The starting design was a nanobody of 126 residues, set against a bacterial MaoC-like domain-containing protein.

Target: MQFIAWGGIVAGIASFRFSDLSEGQEFAFDVAIRAEDIDTYARVSGDVSPLHMDAAFAKQRGFRGRVAHGGLLGAYISRMVGVHCPGQNALLQALDLKFLKPFYEGDTAHVTAQVDMLSAATQVMVLKVQITDASTGQVHVRGKAQVGFTRSIGE

Starting nanobody: QVQLQESGGGLVMTGGSLRLSCAVSGRTKRLNVLAWFRQAPGKEREFVSGMILHDGSTYSADSVKDRFTISRDKTKNTVYLQMNSLKPEDTAVYYCAANTRLSASLPLLLRSKFYWGQGTQVTVSS

Residues are numbered sequentially along each chain, not by an antibody scheme. The nanobody's CDR3 lay along a target strand, where Thr100, Leu102 and Ala104 made backbone hydrogen bonds with target Glu26 and Ala28. Binder Arg101 formed a salt bridge with that glutamate. CDR1 met target residues Glu23 to Glu26, while CDR2 rested against target Trp6, Phe16 and Asp20. All structures were computed, and every effect on binding was inferred from those models rather than measured.

The first mutant had tyrosine in place of His54, which packed against target Phe16 and Asp20, and threonine in place of Ser105, which grazed target Ala5 and Trp6. Predicted binding was improved, and this became the current lead. Tyr54 lay against target Ser15 and Phe16 and hydrogen-bonded to the Ser15 backbone, while Thr105 only brushed target Ile9. Binder Leu106 also settled onto target Trp6. The longer reach of tyrosine may have helped, but the replacements were not tested separately.

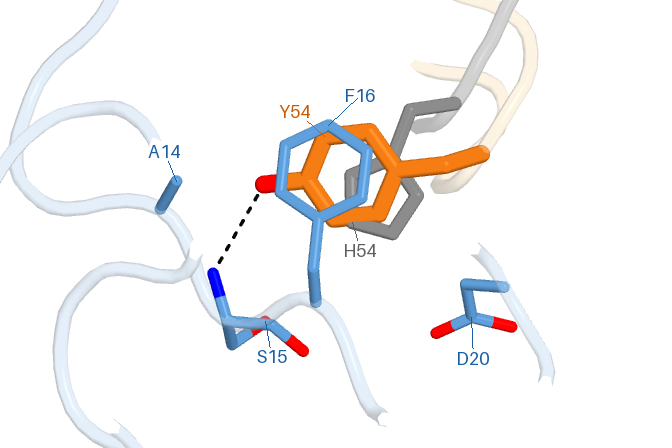
Tyrosine in place of His54 near target Ser15, Phe16 and Asp20, with the old side chain gray, the new one orange and target residues blue. Each close-up shows one of several predicted models, with close polar atoms joined by dashes; the text counts only contacts that most of the models share.

Glutamine was then put in place of Leu106, the residue resting on target Trp6. Predicted affinity fell sharply. Gln106 found no lasting contact and the nanobody shifted. Thr105 reached target Asp30, but Tyr54 lost its hydrogen bond, and Tyr59 and Ala104 left target Gly7 and Phe29, respectively. A polar amide was probably a poor partner for the indole ring.

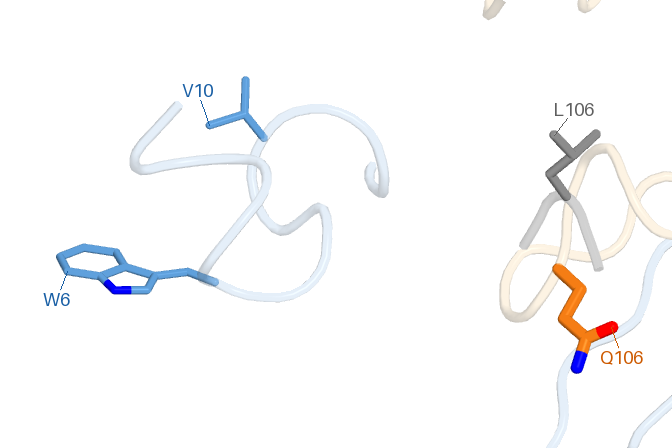
Glutamine in place of Leu106, with target Trp6 and Val10.

Leu102 packed against target Phe16 and Phe27 while its backbone paired with the target strand. With tyrosine in its place, the nanobody was predicted to bind far worse. No reliable docked structure emerged, so the cause is uncertain, though the ring may have been too large for the space.

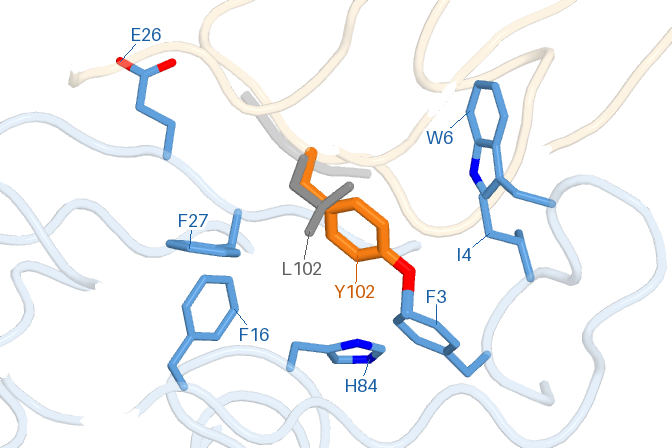
Tyrosine in place of Leu102, with target Phe16, Phe27 and His84.

Another mutant had phenylalanine in place of Leu102, against the same two target rings. The modelled interface deteriorated severely, and the binder's position was again uncertain. Since phenylalanine lacks tyrosine's hydroxyl, the flat, bulky ring was the likelier difficulty in both.

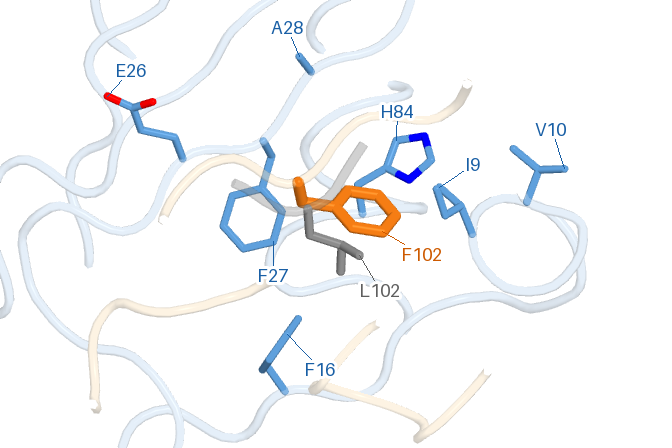
Phenylalanine in place of Leu102, with target Phe16, Phe27 and Ala28.

In CDR2, valine was tried in place of Tyr59, which touched target Trp6 and Gly7. Predicted binding was essentially unchanged, and the current lead was kept. Val59 preserved both contacts and added target Ile9, while binder Ser103 made a backbone hydrogen bond to target Trp6. A small hydrophobic side chain apparently sufficed here.

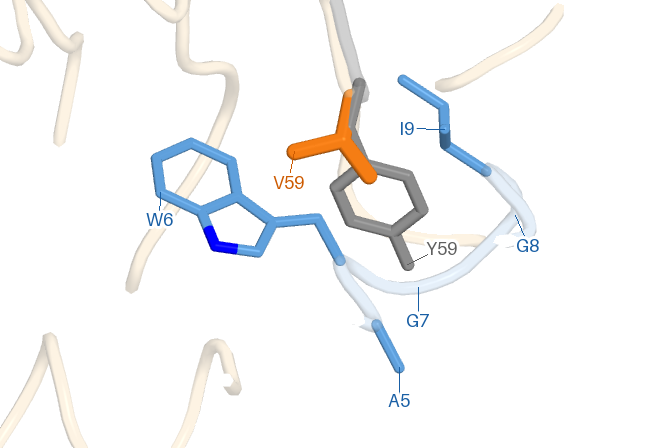
Valine in place of Tyr59, with target Trp6, Gly7 and Ile9.

The next mutant combined histidine in place of Leu102, beside target Phe16 and Phe27, with glutamine in place of Leu108, which covered target Ala28, Phe29, Asp30 and His110. Predicted binding was greatly reduced, and no dependable pose was found. Both replacements made a hydrophobic contact polar, and either could have been responsible.

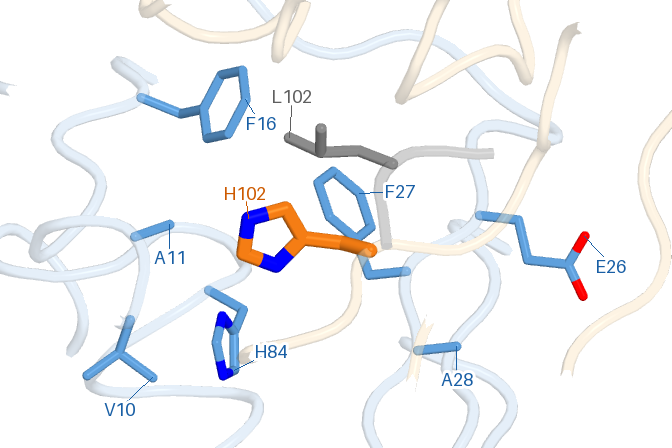
Histidine in place of Leu102, with target Phe16, Phe27 and His84.

Proline in place of Gly50, arginine in place of Tyr54 and valine in place of Ser103 were introduced together. The glycine had skimmed target Trp6, the tyrosine had engaged target Ser15 and Phe16, and the serine had brushed target Val10 and Ala28. This combination was predicted to destabilize the complex strongly, leaving no trustworthy arrangement. Loss of the aromatic contact or backbone strain from proline might explain it.

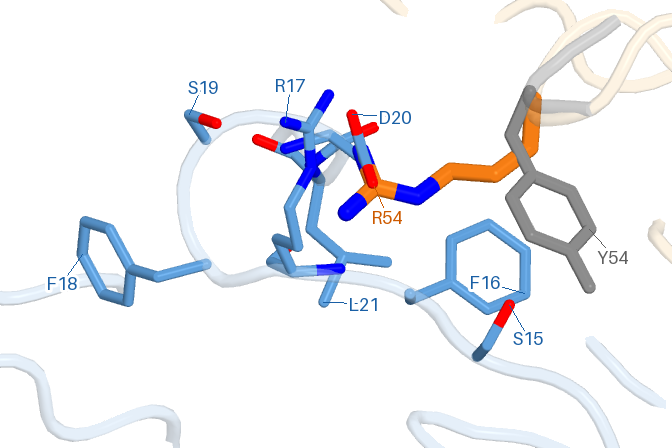
Arginine in place of Tyr54, laid onto the earlier design's pose, with target Ser15, Phe16 and Asp20.

A further mutant carried isoleucine in place of Met51, proline in place of Ser103 and tyrosine in place of Leu106. Met51 had grazed target Trp6, Leu106 had packed on it, and Ser103 had lightly touched target Val10 and Ala28. Predicted affinity fell steeply. Ile51 made no stable contact, Pro103 just reached target Ile9 and Ala28, and Tyr106 lay on target Gly7 and Gly8. Leaving the tryptophan may have been costly, as with glutamine at 106, although proline could also have distorted the loop.

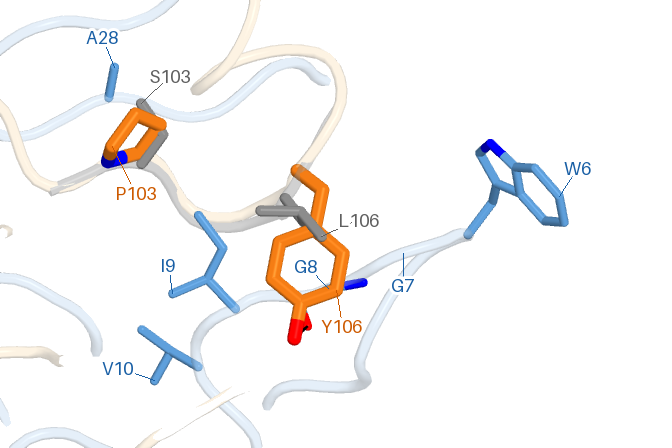
Tyrosine in place of Leu106 and proline in place of Ser103, with target Trp6, Gly7, Gly8 and Ala28.

Lysine in place of Tyr54, the partner of target Ser15 and Phe16, was paired with isoleucine in place of Pro107, which had no regular target contact. The mutant was predicted to bind much worse and could not be placed with confidence. Lysine may have covered the target phenylalanine poorly, or removing proline may have loosened CDR3.

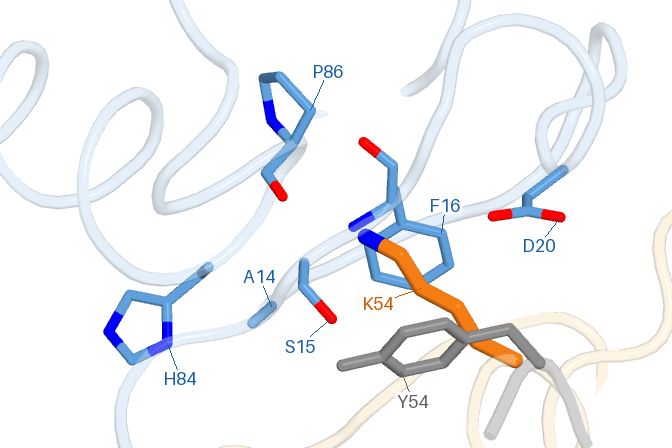
Lysine in place of Tyr54, laid onto the earlier design's pose, with target Ser15, Phe16 and Asp20.

In CDR1, tyrosine was put in place of Arg30, which leaned on target Gly24. Predicted binding was reduced. Tyr30 packed against target Ser22 and Glu23 instead, a polar surface that probably offered a large ring little benefit.

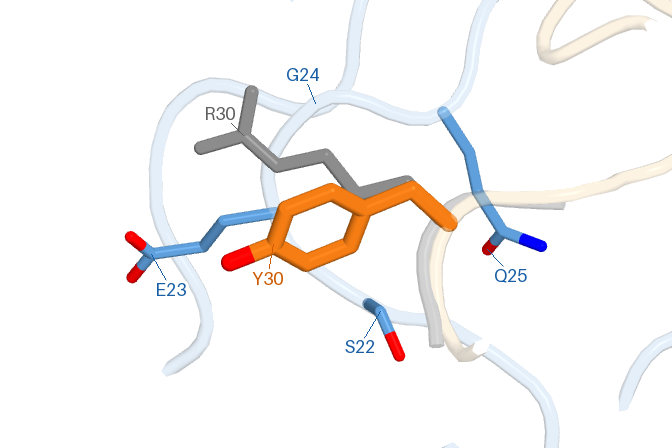
Tyrosine in place of Arg30, with target Ser22, Glu23 and Gly24.

Thr100 was hydrogen-bonded to target Glu26, both backbone to backbone and through a second bond. With leucine in its place, the modelled interface deteriorated greatly and no convincing pose remained. Leucine presumably crowded the carboxylate without offering it a polar partner.

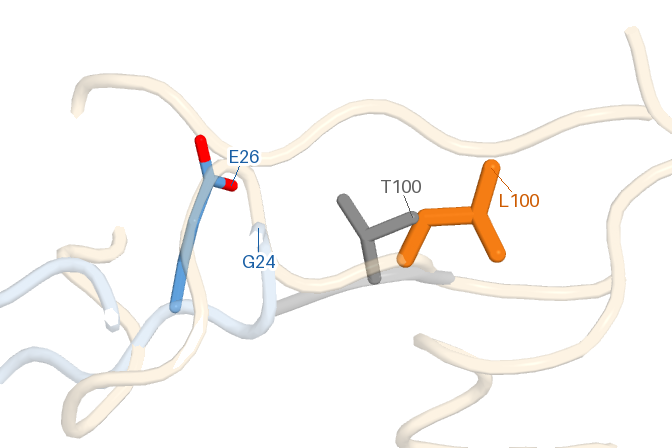
Leucine in place of Thr100, laid onto the earlier design's pose, with target Gly24 and Glu26.

Lysine was also tried in place of Thr100, opposite target Glu26. Predicted affinity rose, making this the current lead, with Tyr54 and Thr105 retained. Lys100 kept the backbone bond, packed along the glutamate and formed a salt bridge with it. The contrast with leucine suggested that complementary charge mattered more than added bulk.

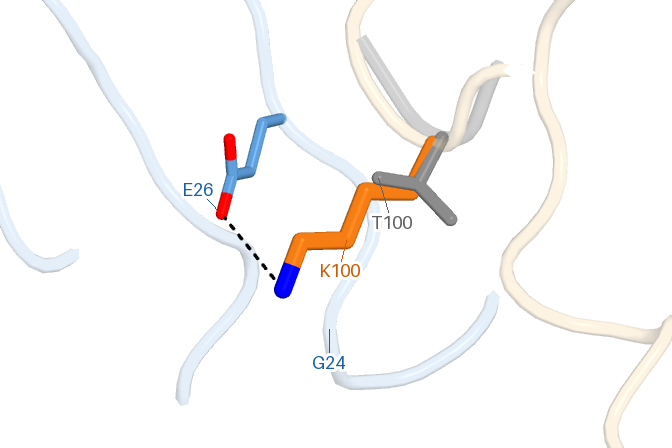
Lysine in place of Thr100, with target Gly24 and Glu26.

Tyrosines were next put in place of Ala104, which bonded to the target Ala28 backbone and touched target Phe29, and Leu108, which covered target Ala28 to Asp30 and His110. Predicted binding was severely reduced, with no well-defined complex. One or both rings may have held CDR3 away from the strand.

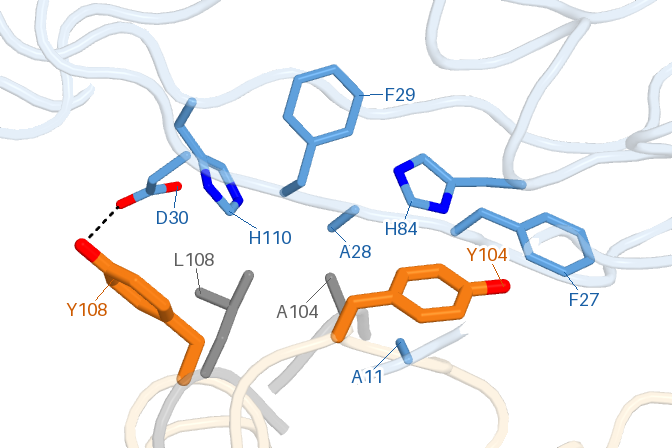
Tyrosines in place of Ala104 and Leu108, with target Ala28, Phe29, Asp30 and His110.

Phe114 made no persistent contact with the target. With tryptophan in its place, predicted affinity stayed about level, and the replacement was not kept. Trp114 also stood clear of the target, which probably explained the indifference.

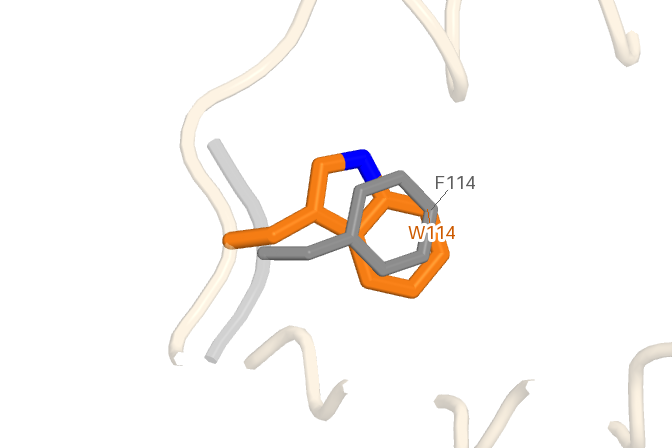
Tryptophan in place of Phe114, with no target residue close enough to be drawn.

Another mutant had serine in place of Arg30, glutamate in place of Pro107 and glutamine in place of Leu109. Of these, only Arg30 consistently touched the target in the current lead, at Gly24. The combination was predicted to stabilize the complex, and all three were carried forward. Ser30 still met target Gly24, while Glu107 and Gln109 made no steady contacts. The contacts did not explain the gain, and no single replacement could be credited.

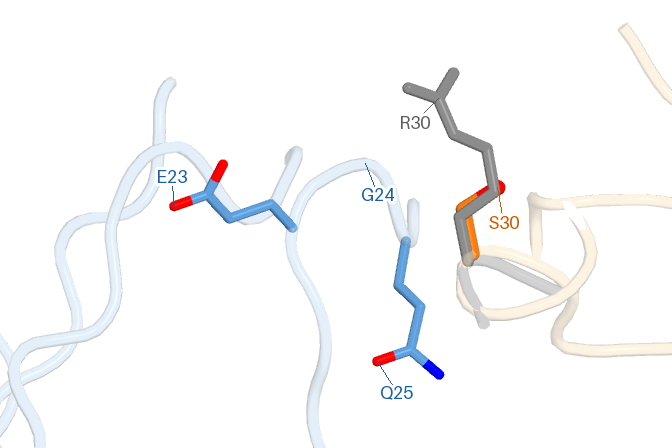
Serine in place of Arg30, with target Glu23, Gly24 and Gln25.

Histidine in place of Ser30, leucine in place of Tyr54 and lysine in place of Leu108 followed. The old residues had respectively touched target Gly24, target Ser15 and Phe16, and the target patch around Phe29. Predicted affinity dropped markedly, and the docking was unreliable. Leucine could not supply tyrosine's side-chain hydrogen bond, and lysine brought charge to a packing site, but their effects could not be separated.

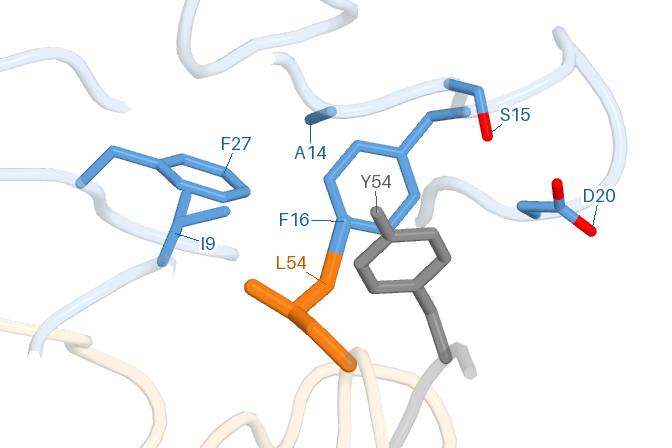
Leucine in place of Tyr54, with target Ser15, Phe16 and Asp20.

Threonine in place of Ser103, which grazed target Ala28, was combined with leucine in place of Ala104, which bonded to that residue's backbone and touched target Phe29. The mutant was predicted to bind far worse. Thr103 packed against target Ala28 and Leu104 kept alanine's contacts, but binder Asn32 lost target Phe27 and binder Leu108 lost target Ala28. The extra bulk seemed to loosen packing elsewhere.

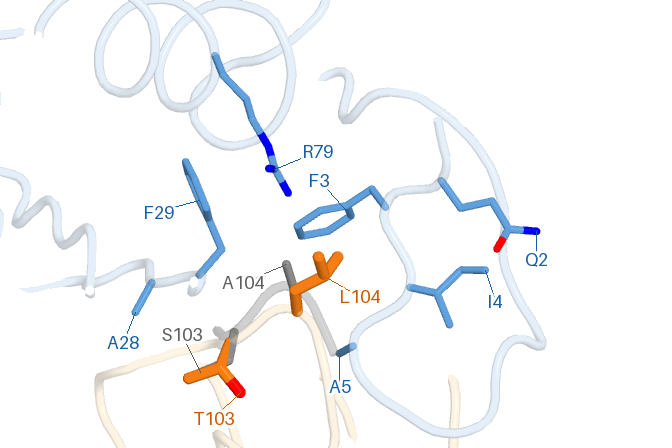
Leucine in place of Ala104 and threonine in place of Ser103, with target Ala28 and Phe29.

Glycine in place of Asn32 was tested with valine in place of Tyr59. The asparagine had hydrogen-bonded to target Gln25 and the Glu26 backbone and packed on target Gln25 and Phe27, while the tyrosine had touched target Gly7. The modelled interface deteriorated substantially. Gly32 lost hold of the target, and Val59 lay against target Trp6. Because valine alone had been neutral in an earlier lead, losing the asparagine was the likelier cause.

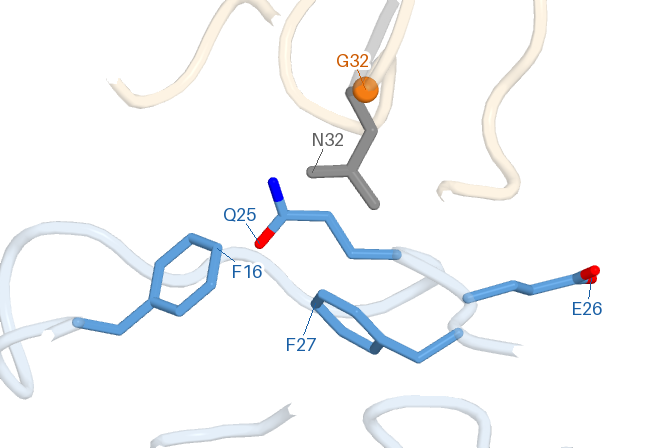
Glycine in place of Asn32, with target Gln25, Glu26 and Phe27.

The best design overall therefore differed from the start by Ser30, Tyr54, Lys100, Thr105, Glu107 and Gln109. It was predicted to bind far better than the starting nanobody, and its interface was modelled with confidence.

Final nanobody: QVQLQESGGGLVMTGGSLRLSCAVSGRTKSLNVLAWFRQAPGKEREFVSGMILYDGSTYSADSVKDRFTISRDKTKNTVYLQMNSLKPEDTAVYYCAANKRLSATLELQLRSKFYWGQGTQVTVSS

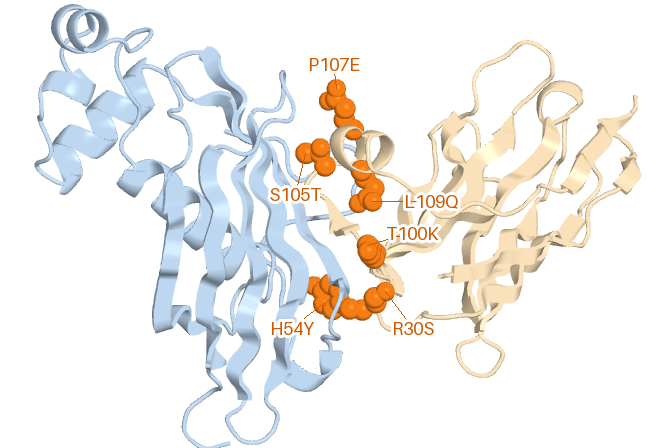
The whole final complex, with the target pale blue, the binder pale orange and side chains that differ from the start as orange spheres.

Taken together, the predictions favored a binder whose residues 100, 102 and 104 paired backbone to backbone with the target strand at Glu26 and Ala28. They favored lysine at 100, joining Arg101 against target Glu26, and leucines at 102, 106 and 108, against target Phe27, Trp6 and the Phe29 patch, respectively. Mostly on the evidence of combined replacements, they also supported small residues at 103 and 104, asparagine at 32 for hydrogen bonding, and tyrosine at 54 beside target Ser15 and Phe16. Positions 59 and 114 tolerated the alternatives tried. The models argued against aromatic rings at 102, tyrosine at 30, leucine at 100 and glutamine at 106, and more tentatively against polar or bulkier residues at 108.